Minibinder variants against a Streptomyces DUF5753 domain-containing protein

The target is a DUF5753 domain-containing protein from Streptomyces.

Target sequence: MFRLAGGARTCGGCLIPGLLQTEEYAKEVFGMPGGTVNVEALLELRLERQDRIVRANGPEFFFVLDEAAIRRIVGSAQIMKNQYEKLLTLNEMENVTIKVAPFTAGLYRQFRSPYVLFQFPEEDEDLVAYLEKPDGQVLLSERSPFTGMDAKDPSDCLDDFWFVEKQVALDLTEEFLMRGLQ

Starting binder sequence: MFEGLSPSKAEAYLLIIQNSDDPVAVIAAIFQKVGGQEGENLSSEEALEKMREIFSNEDDEDAQAFIKALSKNYSPEEVKKYVSIFKKIVQ

Predicted starting complex, target first:
């Protein structure tokens, strides 16, 4: 296993990860009925430095998107088409890998617990795991393992991520993305 | 509350907030993590109130600690921009 220089890994979820979102997609996410009153500020946050965070020769980013995030039409077909083009463009960068867990793969280990991992420079040896639960609760985990069935050590999430990325996920293709828009 | 926050942790938290479908919920989770026992019982509304308190006074010790942690990897202008955004989110 080669050593990673740092960056982020995401797995699962029903929406395109925020760091990958176009402005139009993000606007629809924050503008949902019953949503927040600070949509403009949240949109500004979502887009702030995004192109400097996810960039060529930047930190390594690995995203495994659930097919559900791709098939759910957010806003309109045109918004989704533009969003897919951004994903394809970002995936051309050497430091960015975007893969898909297809519906045909069925359930995978962390299916019910979408997560994001940040790995710091090696001197810190820290991992930060962010997990979303179906009820909207959020767990942050740092090097200290959680106990019990729902508790997670960030290292366990890292091992799960590489399993899913290598054994479950498929390479992102334009054909796969556009299939649901027709 | 942010005393002892490493620059790497501050950057990770910021990126998690920027990536999340629900930034307010993530902010609450961060306050719970950083605030120890006091933070564990924060609701989303209480987290917004805490953030509002911290960032309403630029001399606030927690605000200064947060700014210091970010300043290792972000320019003063970038830090100022993020502080301005967070103020808007909690209003």

All structures and binding outcomes here are computed predictions, not assay measurements.

The first variant makes the binder mutations Tyr13→Leu, Asp59→Asn and Phe86→Ala. Tyr13 hydrogen-bonds to target Glu142, Phe86 rests on target Leu45, and Asp59 has no steady contact. The variant ranks worse than the starting design, which remains the parent sequence. Leu13 meets target Phe146 and Ala86 loses hold of the target. Losing either the hydroxyl or the hydrophobic ring could be responsible.

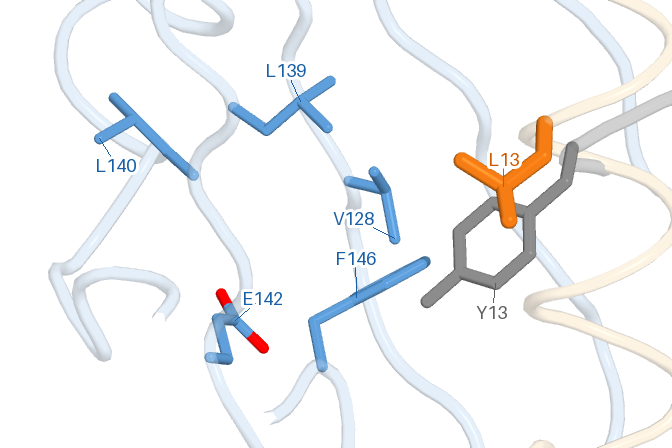
Tyr13→Leu near target Glu142 and Phe146, with the old side chain gray, the new one orange and target residues blue. In every panel, a dashed line is a polar contact in that particular model; the text follows the consensus of the predictions, so the two can differ.

Tyr13→Met, Ile16→Arg and Gln91→Tyr replace the same tyrosine, an isoleucine lying against target Phe118 and Tyr130, and the unengaged C-terminal residue. The modelled interface deteriorates. Arg16 keeps both aromatic neighbors and hydrogen-bonds to target Gln137, while Met13 and Tyr91 find no steady partner. A charge may be unwelcome in this hydrophobic patch.

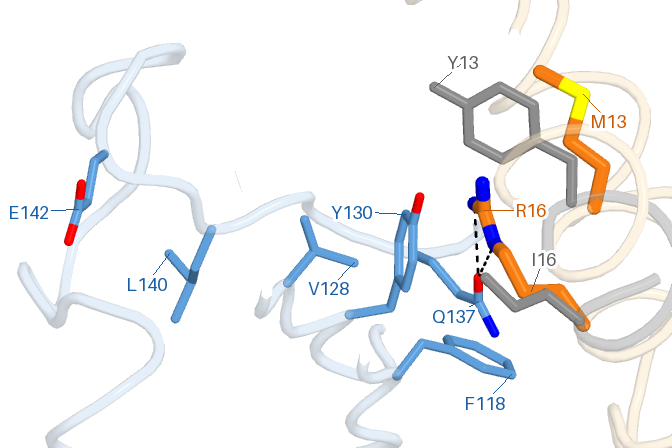
Ile16→Arg and Tyr13→Met with target Phe118, Tyr130, Gln137 and Glu142.

Lys81→Arg alters a residue in the binder's last helix that forms salt bridges with target Glu44 and Glu48. It is predicted to improve binding, and this variant becomes the parent sequence. Arg81 keeps both bridges and leans on Glu48 rather than Glu44. Its broad guanidinium group probably spans the carboxylates better. The gain comes even though binder Tyr13 loses its hydrogen bond.

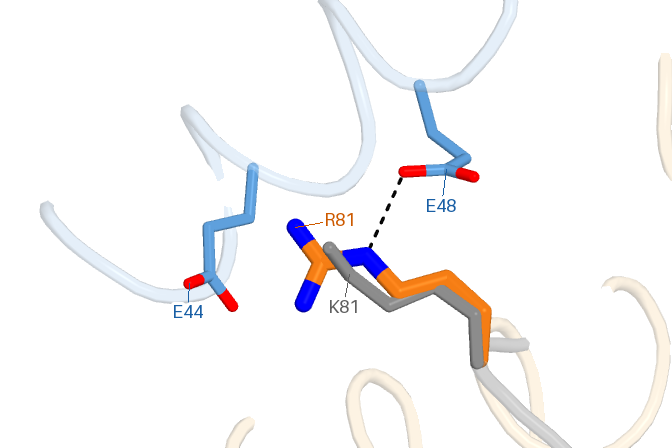
Lys81→Arg with target Glu44 and Glu48.

Ser20→Trp, Tyr74→Trp and Phe86→Ser come next. The backbone of loop residue Ser20 hydrogen-bonds to target Arg46, while Tyr74 touches target Arg49 and Phe86 target Leu45. The predicted effect is strongly negative. Trp20 keeps the backbone bond and reaches target Pro114, Tyr115, Val116, Tyr130 and Glu132. Trp74 still touches Arg49, but Ser86 has no steady contact. Crowding at the loop or lost cover for Leu45 may outweigh the added contacts.

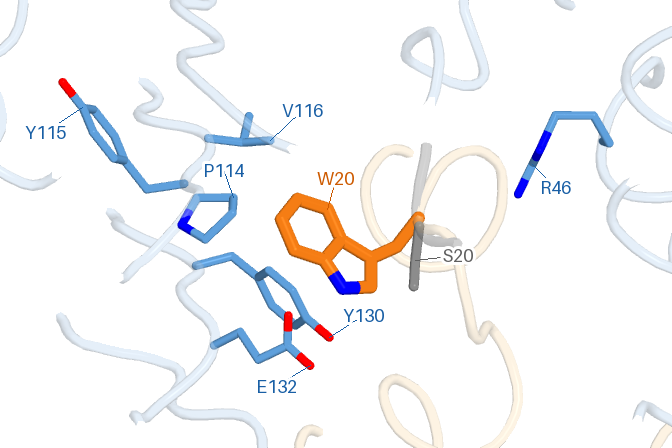
Ser20→Trp with target Arg46, Pro114, Tyr115, Val116, Tyr130 and Glu132.

Leu15→Met changes a residue in the binder's first helix that sits against target Ile53 and Phe118. The result is expected to be a weaker binder. Met15 touches the same residues, so the contacts do not explain the drop. Branched leucine may fit more snugly than flexible methionine.

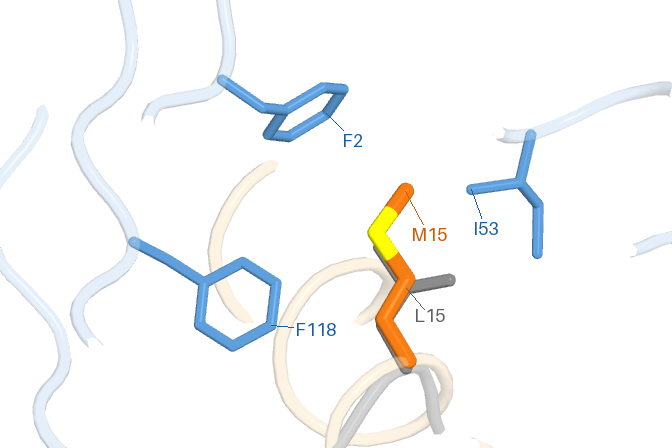
Leu15→Met with target Phe2, Ile53 and Phe118.

Leu15→Tyr puts an aromatic ring against the same target pair. This variant ranks worse. Tyr15 reaches further, adding target Leu4, Ala8, Leu19, Phe61 and Val116, but binder Gln18 loses its hydrogen bonds to the backbone of target Leu45 and Glu48. Together with the methionine result, this suggests a site matched to leucine's shape.

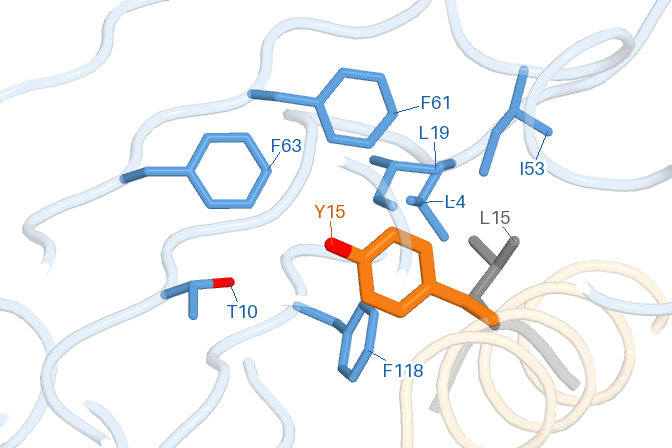
Leu15→Tyr with target Leu4, Leu19, Ile53, Phe61 and Phe118.

Ala12→Ile, Asp21→Phe and Lys88→Tyr are made together. Ala12 nestles among target Phe118, Phe120 and Val128. Asp21 touches target Leu15 and lies near the like-charged target Glu132, while Lys88 pairs with target Glu44. The combination is predicted to impair binding. Phe21 removes the charge repulsion and contacts Glu132, but Ile12 loses Val128 and Tyr88 cannot form the salt bridge. Those losses may offset any relief.

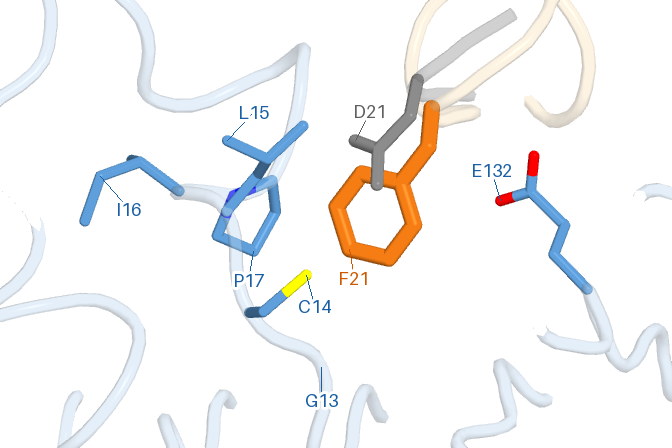
Asp21→Phe with target Leu15, Pro17 and Glu132.

The next variant carries Asn73→Met, Ile85→Gln and Ile89→Leu. Asn73 has no steady contact. Ile85 lies along target Glu44, Leu45 and Glu48, and Ile89 along target Ala41, Leu42 and Leu45. The modelled interface deteriorates sharply. Met73 stays unengaged, Gln85 only grazes its neighbors, Leu89 loses Leu45, and binder Arg81 loses its bridge to Glu44. Weaker hydrophobic packing probably loosens the pairing of these helices.

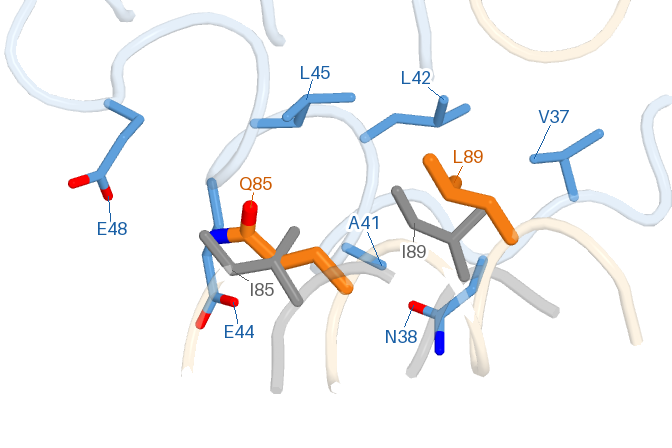
Ile85→Gln and Ile89→Leu with target Ala41, Leu42, Glu44, Leu45 and Glu48.

Ser8→Arg, Ile27→Glu and Asn73→Val change a serine touching target Phe120 and two residues without steady contacts. The variant ranks better and becomes the parent sequence, retaining Arg81. Arg8 still touches Phe120, and Glu27 and Val73 remain unengaged, so the contacts offer no clear explanation. Arginine might suit the acidic target stretch from Glu122 to Asp124, but no mutation can be credited separately.

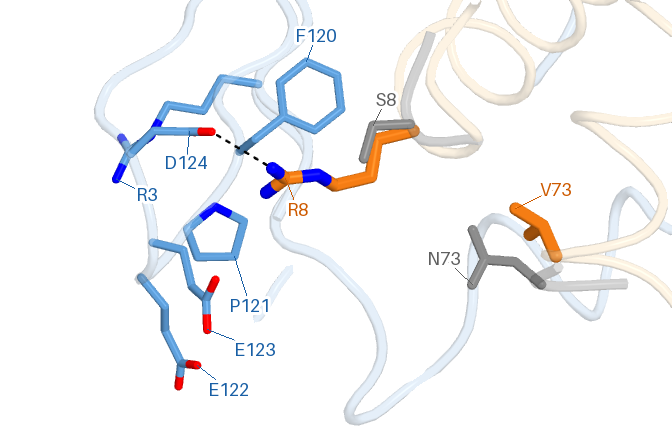
Ser8→Arg and Asn73→Val, with target Phe120, Glu122, Glu123 and Asp124.

Lys88→Arg swaps the basic residue that pairs with target Glu44. This is expected to be a much weaker binder. The complex can no longer be modelled reliably, so the cause is unclear. Positive charge alone seems insufficient here, and the substitution favored at position 81 does not transfer.

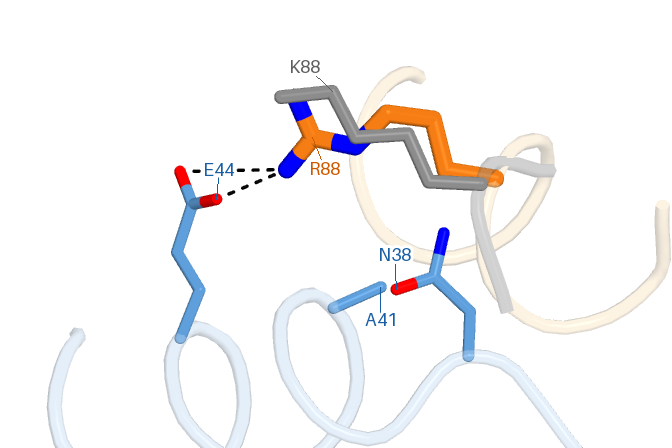
Lys88→Arg with target Asn38, Ala41 and Glu44.

Glu3→Asp, Ile16→Ala and Asp21→Gly shorten an unengaged residue, the isoleucine on target Phe118 and Tyr130, and the aspartate on target Leu15. The variant ranks far worse. The binder shifts, with Ala16 still touching both rings and Gly21 making only glancing contacts. Reduced hydrophobic bulk and a more flexible loop are both plausible causes.

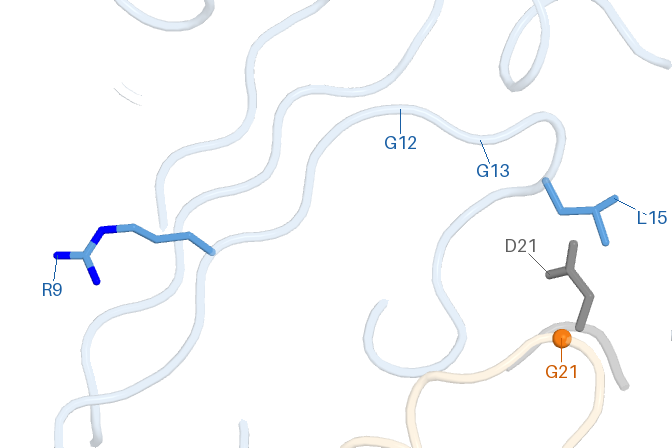
Asp21→Gly with target Arg9, Gly12, Gly13 and Leu15.

Asp21→Gly is also combined with Asp22→Thr and Val26→Thr. Besides the aspartate on target Leu15, these replace a loop residue without steady contacts and a valine resting on target Tyr130. Binding is predicted to be greatly impaired. The binder again moves, and Thr22 meets target Glu132 while Thr26 loses Tyr130. Threonine resembles valine in shape, but its hydroxyl may suit the ring poorly.

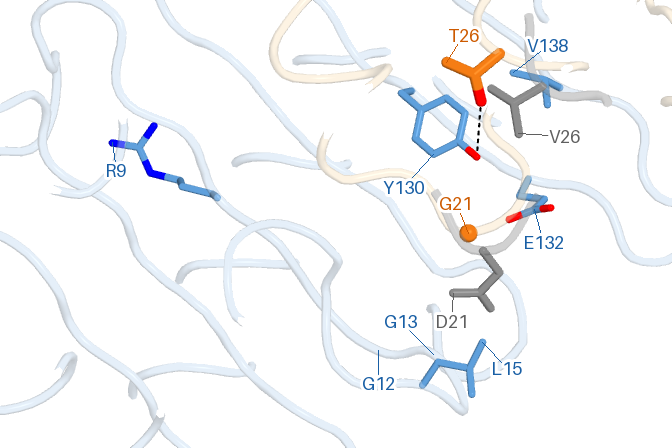
Asp21→Gly and Val26→Thr with target Leu15, Tyr130 and Glu132.

Ile16→Ala and Asp21→Gly, at the Phe118/Tyr130 and Leu15 sites of the target, are next joined by Ser44→Ala, which has no steady contact. The predicted effect is strongly negative. The binder is displaced, Gly21 just brushes target Arg46, and Ala44 stays unengaged. The repeated result casts suspicion on the two recurring mutations.

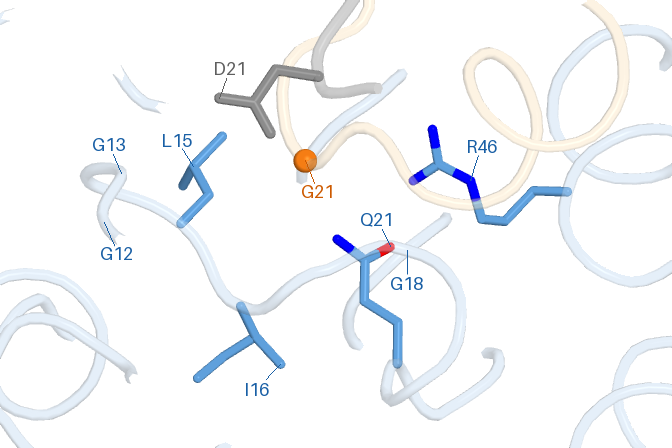
Asp21→Gly with target Leu15, Gly18 and Arg46.

Another variant has Asp21→Gly, Val24→Glu and Lys72→Glu. Asp21 touches target Leu15, Val24 skims target Leu42, and Lys72 has no steady partner. The modelled interface deteriorates markedly. Glu24 contacts Leu42 and hydrogen-bonds to target Thr36, but Gly21 again loses Leu15. Glycine is the common factor in these large drops and probably loosens the loop, although it is never tested alone.

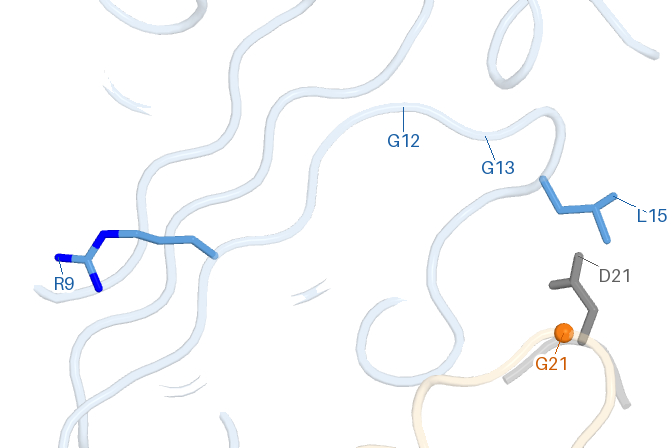
Asp21→Gly with target Gly12, Gly13 and Leu15.

Glu11→Leu, Lys33→Leu and Asn41→Lys alter the interface rim. Glu11 touches target Phe2, while Lys33 lightly contacts the target strand from Val138 to Leu140 and Asn41 the segment from Asp135 to Gln137. The variant ranks far worse. No dependable binding arrangement emerges, so contacts cannot explain it. Each mutation changes a charge, which may matter even at the rim.

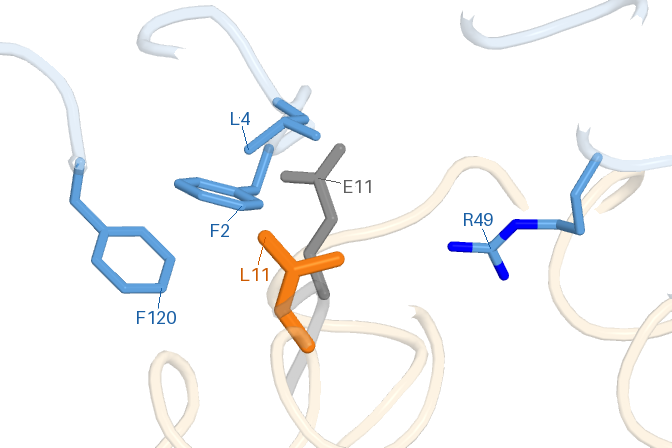
Glu11→Leu with target Phe2, Leu4, Arg49 and Phe120.

Ser20→Tyr, Lys88→Gln and Val90→Tyr replace the serine whose backbone bonds to target Arg46, the lysine paired with target Glu44, and an unengaged valine. A much weaker binder is expected. Its placement is too uncertain to assign contacts. A bulky ring at position 20 and the loss of Lys88 both echo earlier unfavorable variants, and either could contribute.

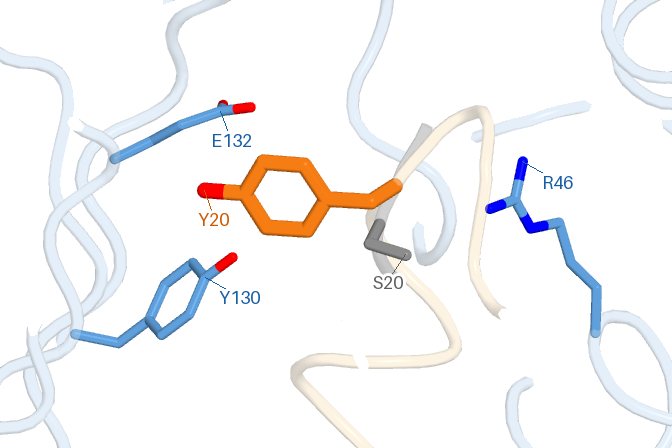
Ser20→Tyr with target Arg46, Tyr130 and Glu132.

Gln18→Leu, Lys33→Tyr and Gly39→Asp follow. Gln18 hydrogen-bonds to the backbone of target Leu45 and Glu48, and its own backbone bonds to target Arg46. Lys33 skims target Val138 to Leu140, and Gly39 skims target Gln137. The predicted effect is large and negative, and the model cannot place the binder with confidence. Leucine cannot make the amide's hydrogen bonds, a plausible cause, though Lys33 is also replaced again.

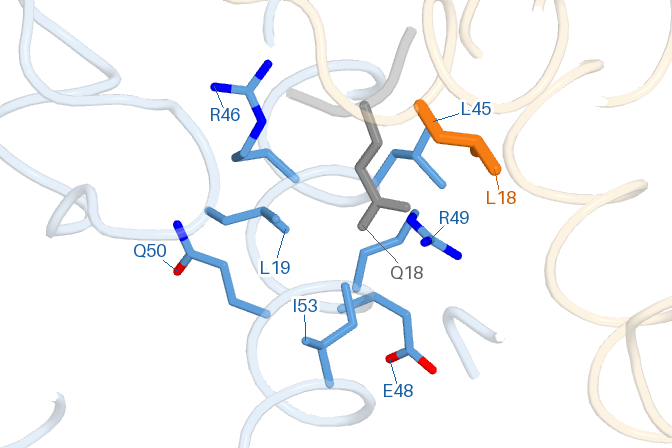
Gln18→Leu with target Leu45, Arg46, Glu48 and Arg49.

Lys9→Leu, Val26→Met and Ile30→Met change a lysine salt-bridged to target Glu142, the valine on target Tyr130, and an isoleucine just reaching target Leu140. The variant ranks worse. Leu9 meets target Val128 and Leu140, Met26 adds target Gly136, and Met30 meets target Val138. However, the binder shifts, losing its packing between Tyr74 and target Arg49 and between Phe86 and target Leu45. The new hydrophobic contacts apparently do not repay these losses and the missing salt bridge.

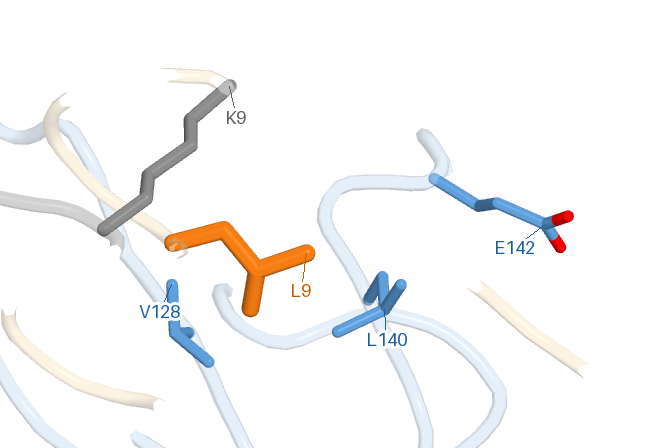
Lys9→Leu with target Val128, Leu140 and Glu142.

The best design carries Ser8→Arg, Ile27→Glu, Asn73→Val and Lys81→Arg. It ranks far better than the starting design, and its interface is predicted with confidence.

Final binder sequence: MFEGLSPRKAEAYLLIIQNSDDPVAVEAAIFQKVGGQEGENLSSEEALEKMREIFSNEDDEDAQAFIKALSKVYSPEEVKRYVSIFKKIVQ

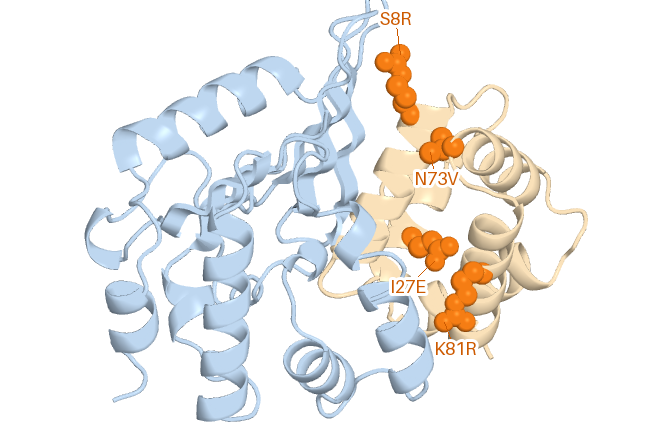
The final complex, with the target pale blue, the binder pale orange and side chains that differ from the start as orange spheres.

The predictions favor closely fitted hydrophobic side chains at two sites. Binder Ala12, Leu15, Ile16 and Val26 cover the patch formed by target Ile53, Phe118 and Tyr130, with leucine preferred over methionine and tyrosine at position 15. Binder Pro23, Tyr82, Ile85, Phe86 and Ile89 gather around target Leu45. Between these sites, binder Gln18, Asn19 and Ser20 supply hydrogen bonds to the target backbone and Arg46, though Asn19 is never varied.

Around the edge, the favored design has complementary charges: binder Lys9 for target Glu142, Glu78 for target Arg49 and Arg52, Arg81 for target Glu44 and Glu48, and Lys88 for target Glu44. Arginine is preferred at 81 and lysine at 88. On the weaker evidence of combined mutations, the predictions disfavor glycine at binder position 21, large rings at 20, loss of the amide at 18, and small or polar replacements at 16, 85 and 86. Extra contacts often accompany a worse ranking, so added bulk appears less useful than preserving the existing fit.